Client: The target is a bacterial RelE/ParE family toxin from a type II toxin-antitoxin system.

Target sequence: MDYRIVWSQAALDDMDEIAEYIHKDSPFYASVVVEKILLSTSNLPKHPLLGRRVPEAGSEAFREVFIYDYRLIYEVLEDDQTLLVLAVLHGRRDMANLLSGGPE

Starting nanobody: QVQLVESGGGLVQPGGSLRLSCAASGFTVSTYNMAWFRQAPGKEREGVSWLRKFTGIATYVDSVKDRFTISRHNANNTVYLQMNMLKPEDTAIYYCAATSNSGNARYIGGMKYWGQGTQVTVSS

Computed backbone of the complex, before any changes:
Amino acid sequence: MDYRIVWSQAALDDMDEIAEYIHKDSPFYASVVVEKILLSTSNLPKHPLLGRRVPEAGSEAFREVFIYDYRLIYEVLEDDQTLLVLAVLHGRRDMANLLSGGPE
Amino acid sequence: QVQLVESGGGLVQPGGSLRLSCAASGFTVSTYNMAWFRQAPGKEREGVSWLRKFTGIATYVDSVKDRFTISRHNANNTVYLQMNMLKPEDTAIYYCAATSNSGNARYIGGMKYWGQGTQVTVSS
């Protein structure tokens, strides 16, 4: 069976903030960015390890893909056949806080 | 000035389908987190499905996953809940809800606007 994508509440909030920020200046570009991020995640169930290892994480289960200047972080949960999207970050935000459950 | 009006409820046999509509006025549905909640007799109002502002990412409570589909149609400023394979335990008043806040968009207490509700009855 293929893995399934699950979005954490934090990652959903990240996507809201990204889209809203861009939408203020360009509703069209906001939709382009959102669509690209969603398309990039659509390949992950078939190739769970497609993303790069997250060097800060200390575990190979944490993966990242880049879309424009955004960094989408996900965890491969093998036992549940689930790819959990943890965050969508702009630039080089501090990953240690995110992985420990700290605020963004 | 903000108004949410649900429609499409009714009586249906187990295994049947209904499509609920939530017509919104006073704001644009794509800029708000939209949700469906339901309340069965004698029970607390509970979340059913959520649609994120701008992105349109949909989430569902486990009991309705793969049977219910939330969507929005921006041209008519309406949110839908397609309910398939209905069961008697889906019997409830269904409420449309909205908030522009992200952090509490999943919870009853985070919703700013509510509709009046539409009754769904799945009779055995």

Consultant: All the structures and binding outcomes here come from prediction rather than measurement.

Client: Numbering sequentially along each chain, does R52->A make this nanobody a better binder?

Consultant: No, a far worse one, by prediction. In CDR2, R52 rests against target L12 and forms salt bridges with D13 and D16. Alanine has neither the reach nor the charge for that, which probably explains why no reliable complex emerges. The starting design remains the current lead.

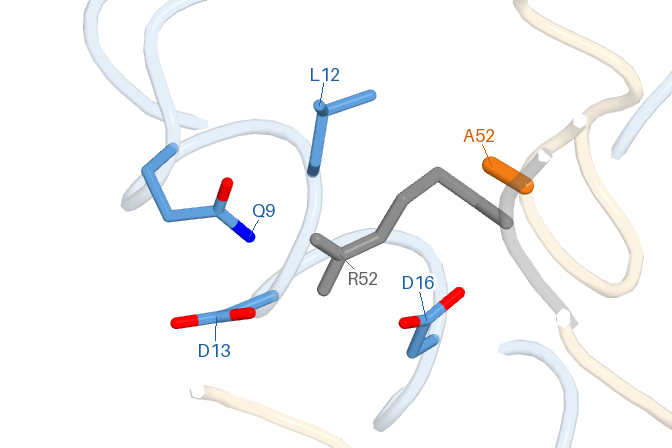
R52->A near target Q9, L12, D13 and D16, with the old side chain gray, the new one orange and target residues blue. These views use one predicted model apiece and draw its polar contacts as dashes; a bond that most other predictions lack is treated as absent in the text.

Client: What does S102->E + G103->F do to affinity?

Consultant: It sharply reduces predicted affinity. In CDR3, S102 contacts target D13 and hydrogen-bonds to D16, while binder G103 only grazes D13. The variant has no dependable placement. Glutamate may repel those aspartates, or phenylalanine may crowd them; this trial cannot separate the two.

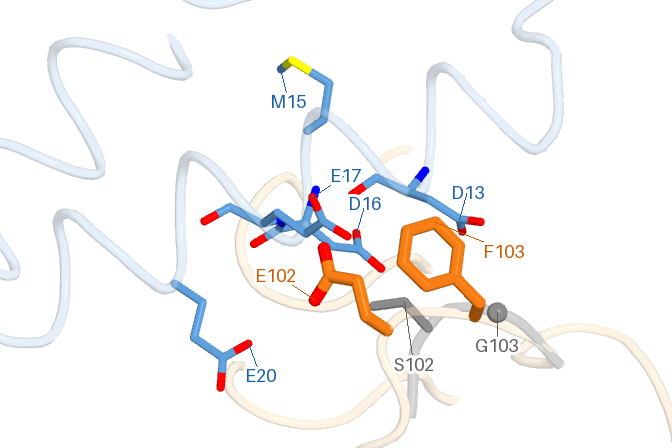
S102->E + G103->F overlaid on the earlier pose, near target D13, D16 and E17.

Client: Gain, loss or no change from K53->R + I57->V?

Consultant: A large predicted loss. In CDR2, K53 lies against target D16 and pairs with E20, while binder I57 meets a hydrophobic patch of target W7, L12, M15 and L38. Both mutations are conservative, yet the binding mode becomes uncertain. Bulkier arginine, shorter valine or both could be responsible.

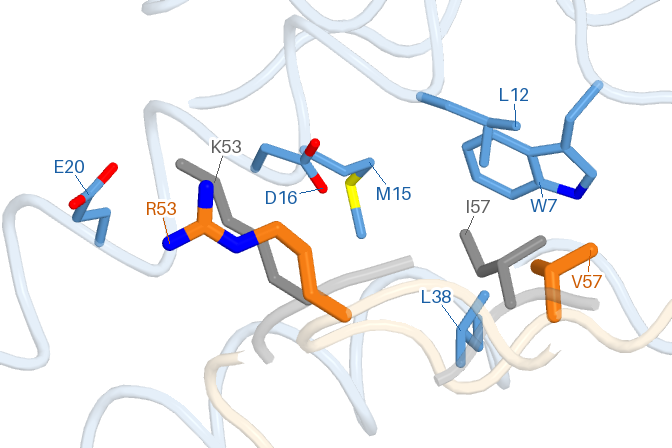
K53->R + I57->V with target W7, L12, M15, D16, E20 and L38.

Client: What would you expect from N101->S?

Consultant: Expect stronger binding, probably. Neither asparagine nor serine keeps a steady hold on the target from this CDR3 position, so the contacts don't explain the gain. S101 becomes part of the current lead.

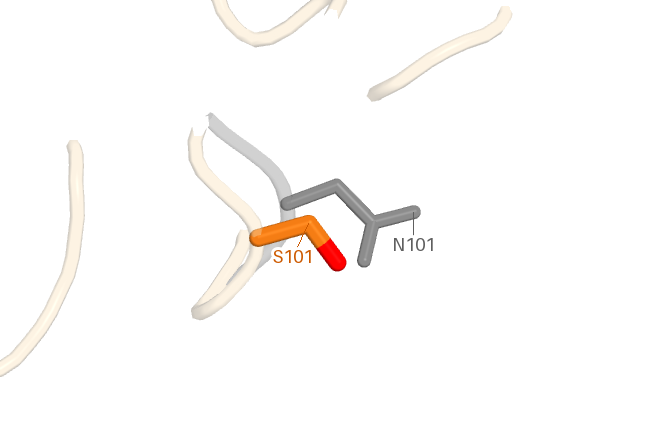
N101->S, with no target residue near enough to draw.

Client: Does S102->R represent an improvement?

Consultant: No, a severe predicted regression. A positive charge might seem suited to target D13 and D16, but no convincing complex replaces the one serine supports. With the earlier glutamate variant also faring badly, I suspect this spot suits a small hydrogen-bonding group more than a long, charged one.

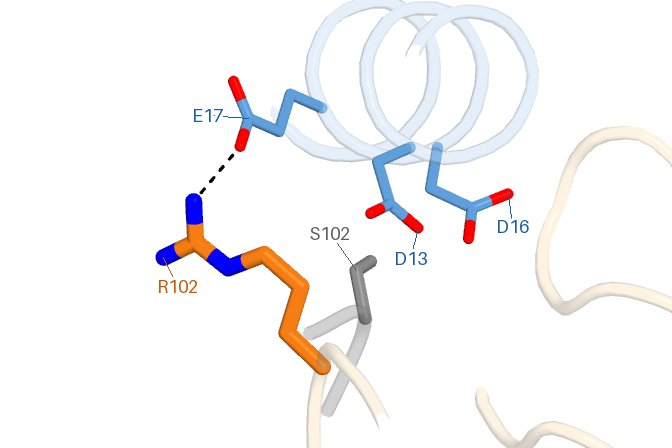
S102->R beside target D13, D16 and E17.

Client: Does T55->N make it a better binder?

Consultant: No, it is predicted to be much worse. In the starting design, T55 of CDR2 nestles against target M15 and V34; with asparagine, the nanobody finds no settled position. Trading threonine's methyl-bearing branch for a polar amide plausibly suits those hydrophobic neighbors poorly.

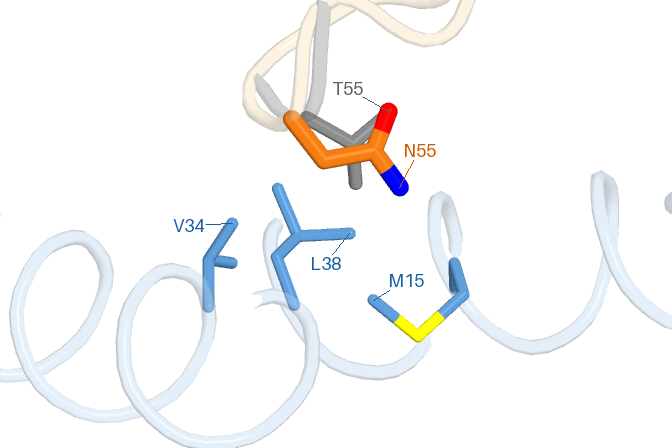
T55->N overlaid on the earlier pose, near target M15, V34 and L38.

Client: What does R52->K + K53->Y do to affinity?

Consultant: It lowers computed affinity drastically. Binder R52 and K53 form salt bridges to target D13, D16 and E20, and without that pair the docking is unreliable. Lysine keeps a charge but lacks arginine's broad hydrogen-bonding head, and tyrosine is neutral. Either could weaken the match to this acidic helix face.

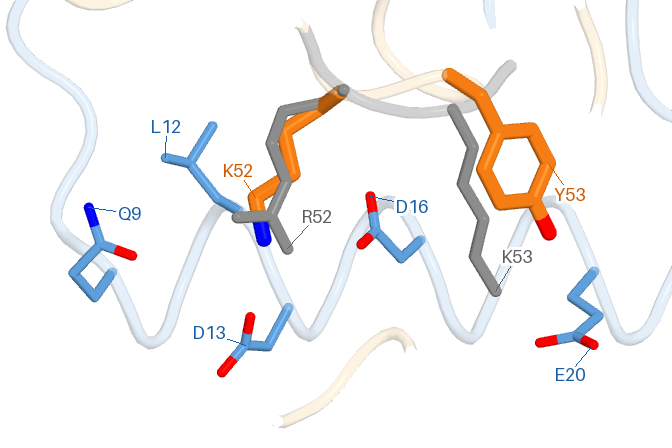
R52->K + K53->Y overlaid on the earlier pose, near target L12, D13, D16 and E20.

Client: Gain, loss or no change from N33->I + F54->D?

Consultant: A heavy loss in predicted binding. N33 in CDR1 hydrogen-bonds to target D16, and F54 in CDR2 covers target A19, E20 and H23. The variant yields no trustworthy arrangement. Isoleucine's side chain cannot hydrogen-bond, and aspartate replaces a ring with negative charge near E20, so both are suspects.

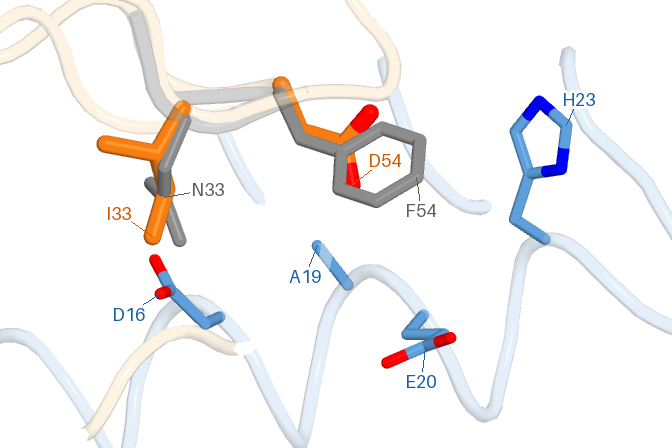
N33->I + F54->D overlaid on the earlier pose, near target D16, A19, E20 and H23.

Client: What would you expect if F54->Y were applied?

Consultant: Expect tighter binding. Tyrosine keeps the ring against target A19, E20 and H23, and its hydroxyl may suit these partly polar surroundings. Elsewhere, binder T31 gains contact with H23, while binder N33 loses its hydrogen bond to target D16 and binder S102 its packing there. That mixed exchange doesn't clearly explain the gain. Y54 joins S101 in the current lead.

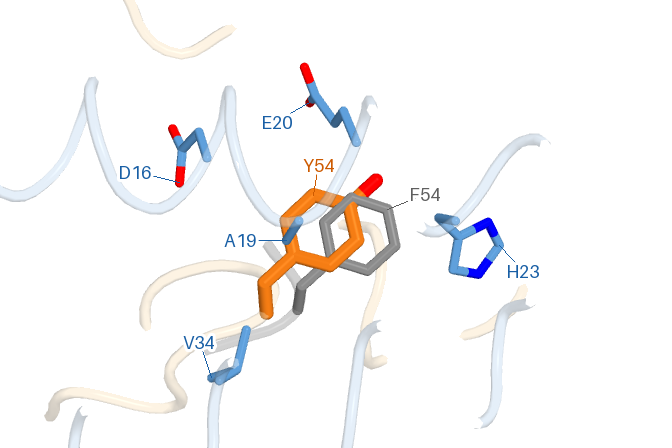
F54->Y among target D16, A19, E20, H23 and V34.

Client: Is I57->Y + G109->E an improvement?

Consultant: Yes, a predicted improvement. By now, binder I57 touches only target W7. Tyrosine spreads across V6, W7 and L12 and hydrogen-bonds to the backbone of W7, in a target strand. Binder Y54 also trades target H23 for D16. Position 109 in CDR3 makes no lasting contact either way, so Y57 is the likelier contributor, though this trial doesn't isolate it. Both mutations enter the current lead.

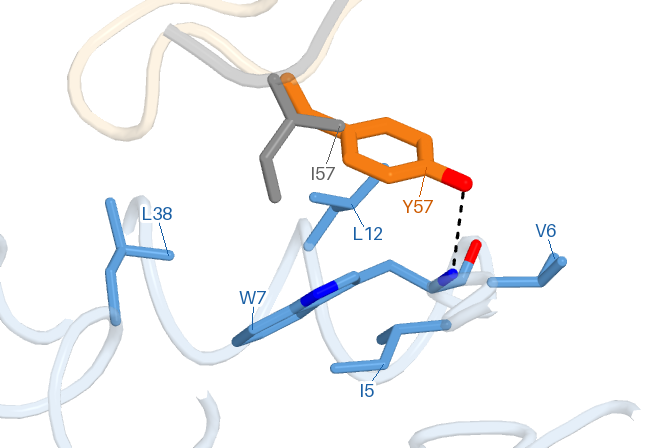
I57->Y beside target I5, V6, W7, L12 and L38.

Client: Does Y57->T make a better binder?

Consultant: No, a far weaker one in the predictions. Threonine has a hydroxyl too, but is probably too short to reach the backbone of target W7 while covering V6 and L12. The complex is no longer well defined.

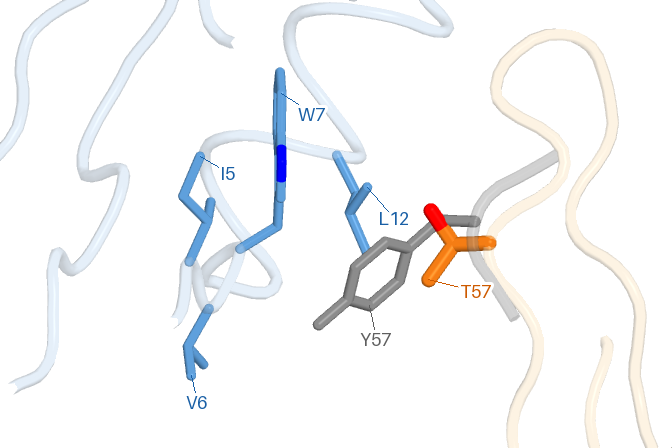
Y57->T beside target I5, V6, W7 and L12.

Client: What does Y54->S do to affinity?

Consultant: It greatly reduces modelled affinity. Binder Y54 lies across target D16, A19 and E20, whereas the serine variant has no clear binding mode. A hydroxyl alone seems insufficient without the ring's broad surface against the helix.

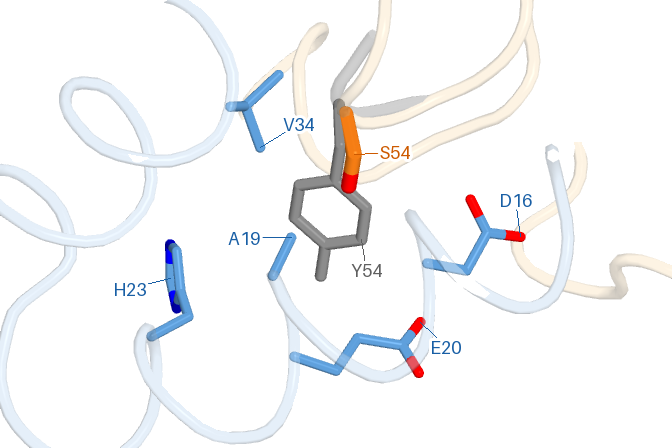
Y54->S overlaid on the earlier pose, near target D16, A19, E20 and H23.

Client: Gain, loss or no change from Y54->F + Y57->N?

Consultant: A major predicted loss. The two tyrosines cover the target's helix around A19 and strand around W7, and replacing both leaves the placement doubtful. Earlier leads accommodate F54, so suspicion falls mainly on asparagine, which lacks the ring at 57, although both mutations may contribute.

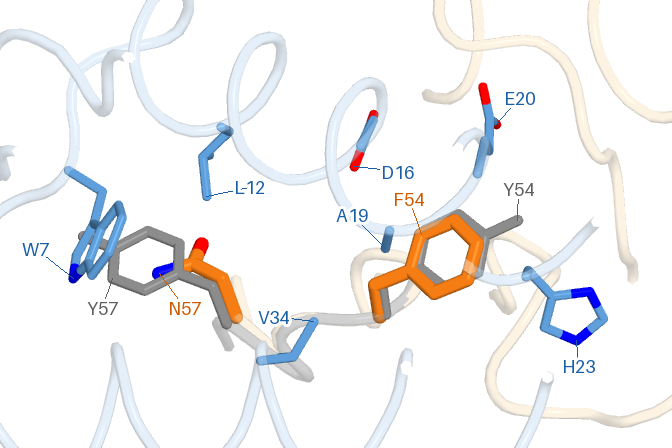
Y54->F + Y57->N with target W7, L12, D16, A19 and E20.

Client: What would you expect from Y54->K?

Consultant: Expect much weaker binding. Lysine could in principle pair with target D16 or E20, both of which the tyrosine touches, but no credible complex appears. As with serine, the likely problem is losing a flat ring over target A19.

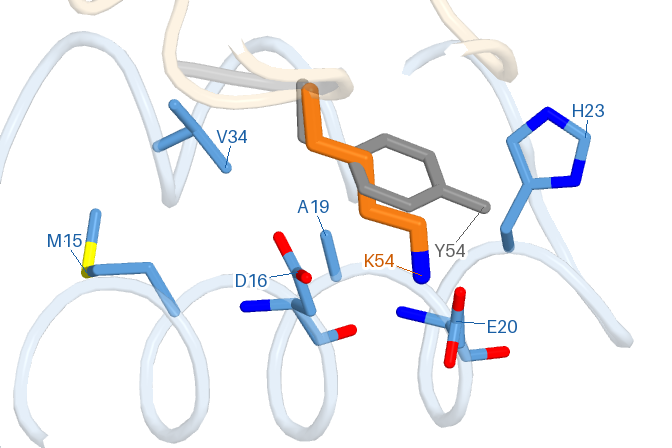
Y54->K overlaid on the earlier pose, near target D16, A19, E20 and H23.

Client: Does K53->R alone represent an improvement?

Consultant: No, a predicted regression. Arginine retains lysine's contact with target D16 and salt bridge to E20, and adds a salt bridge to D16. However, binder S102 loses its hydrogen bond to that same aspartate. The two may compete for it, so an added salt bridge need not be a net gain.

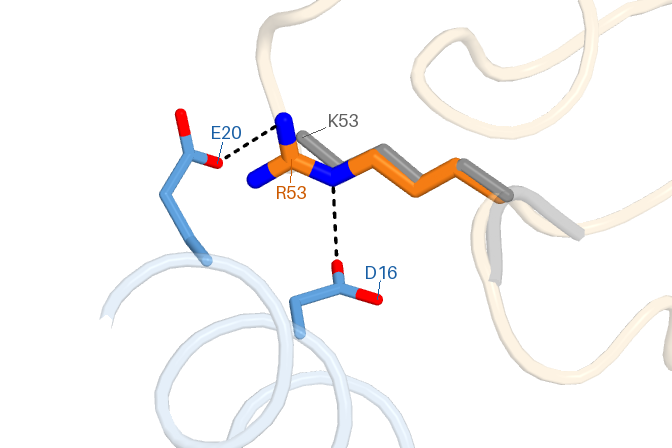
K53->R beside target D16 and E20.

Client: Does Y57->R make a better binder?

Consultant: No, prediction makes it far worse. Tyrosine lies against target V6, W7 and L12 and bonds to the W7 backbone, while arginine gives no reliable fit. It has length and hydrogen-bond donors, but a flexible, charged side chain probably matches this hydrophobic patch poorly.

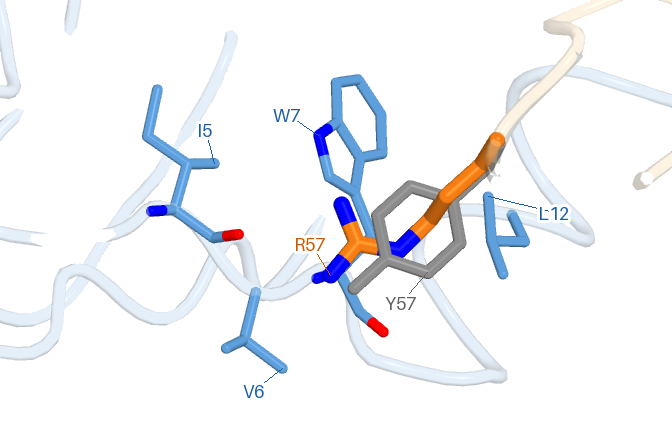
Y57->R overlaid on the earlier pose, near target I5, V6, W7 and L12.

Client: Which design is best overall?

Consultant: The one carrying F54->Y + I57->Y + N101->S + G109->E. It is predicted to bind far better than the starting nanobody, with a confidently modelled interface.

Final sequence: QVQLVESGGGLVQPGGSLRLSCAASGFTVSTYNMAWFRQAPGKEREGVSWLRKYTGYATYVDSVKDRFTISRHNANNTVYLQMNMLKPEDTAIYYCAATSSSGNARYIEGMKYWGQGTQVTVSS

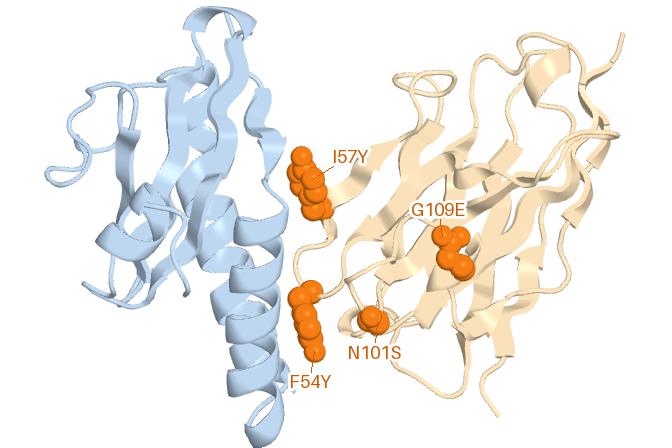
The whole final complex, with the target pale blue, the binder pale orange and side chains that differ from the start as orange spheres.

Client: What does this target want from a binder?

Consultant: The predictions favor an interface carried mainly by CDR2. Binder R52 and K53 supply positive charge to target D13, D16 and E20, with lysine preferred over arginine at 53. They favor an aromatic ring at 54, best as tyrosine, against the helix, and another tyrosine at 57 to cover target V6, W7 and L12 and bond to the strand's backbone.

Small binder residues complete the site: T55 against target M15 and L38, T31 against target H23, and S102 hydrogen-bonded to target D16. Binder S101 helps for reasons the contacts don't reveal, and E109's own contribution is unknown.

The predictions argue against removing the charge at 52, replacing either tyrosine with a small or charged residue, putting an amide at 55, or placing a long, charged side chain at 102.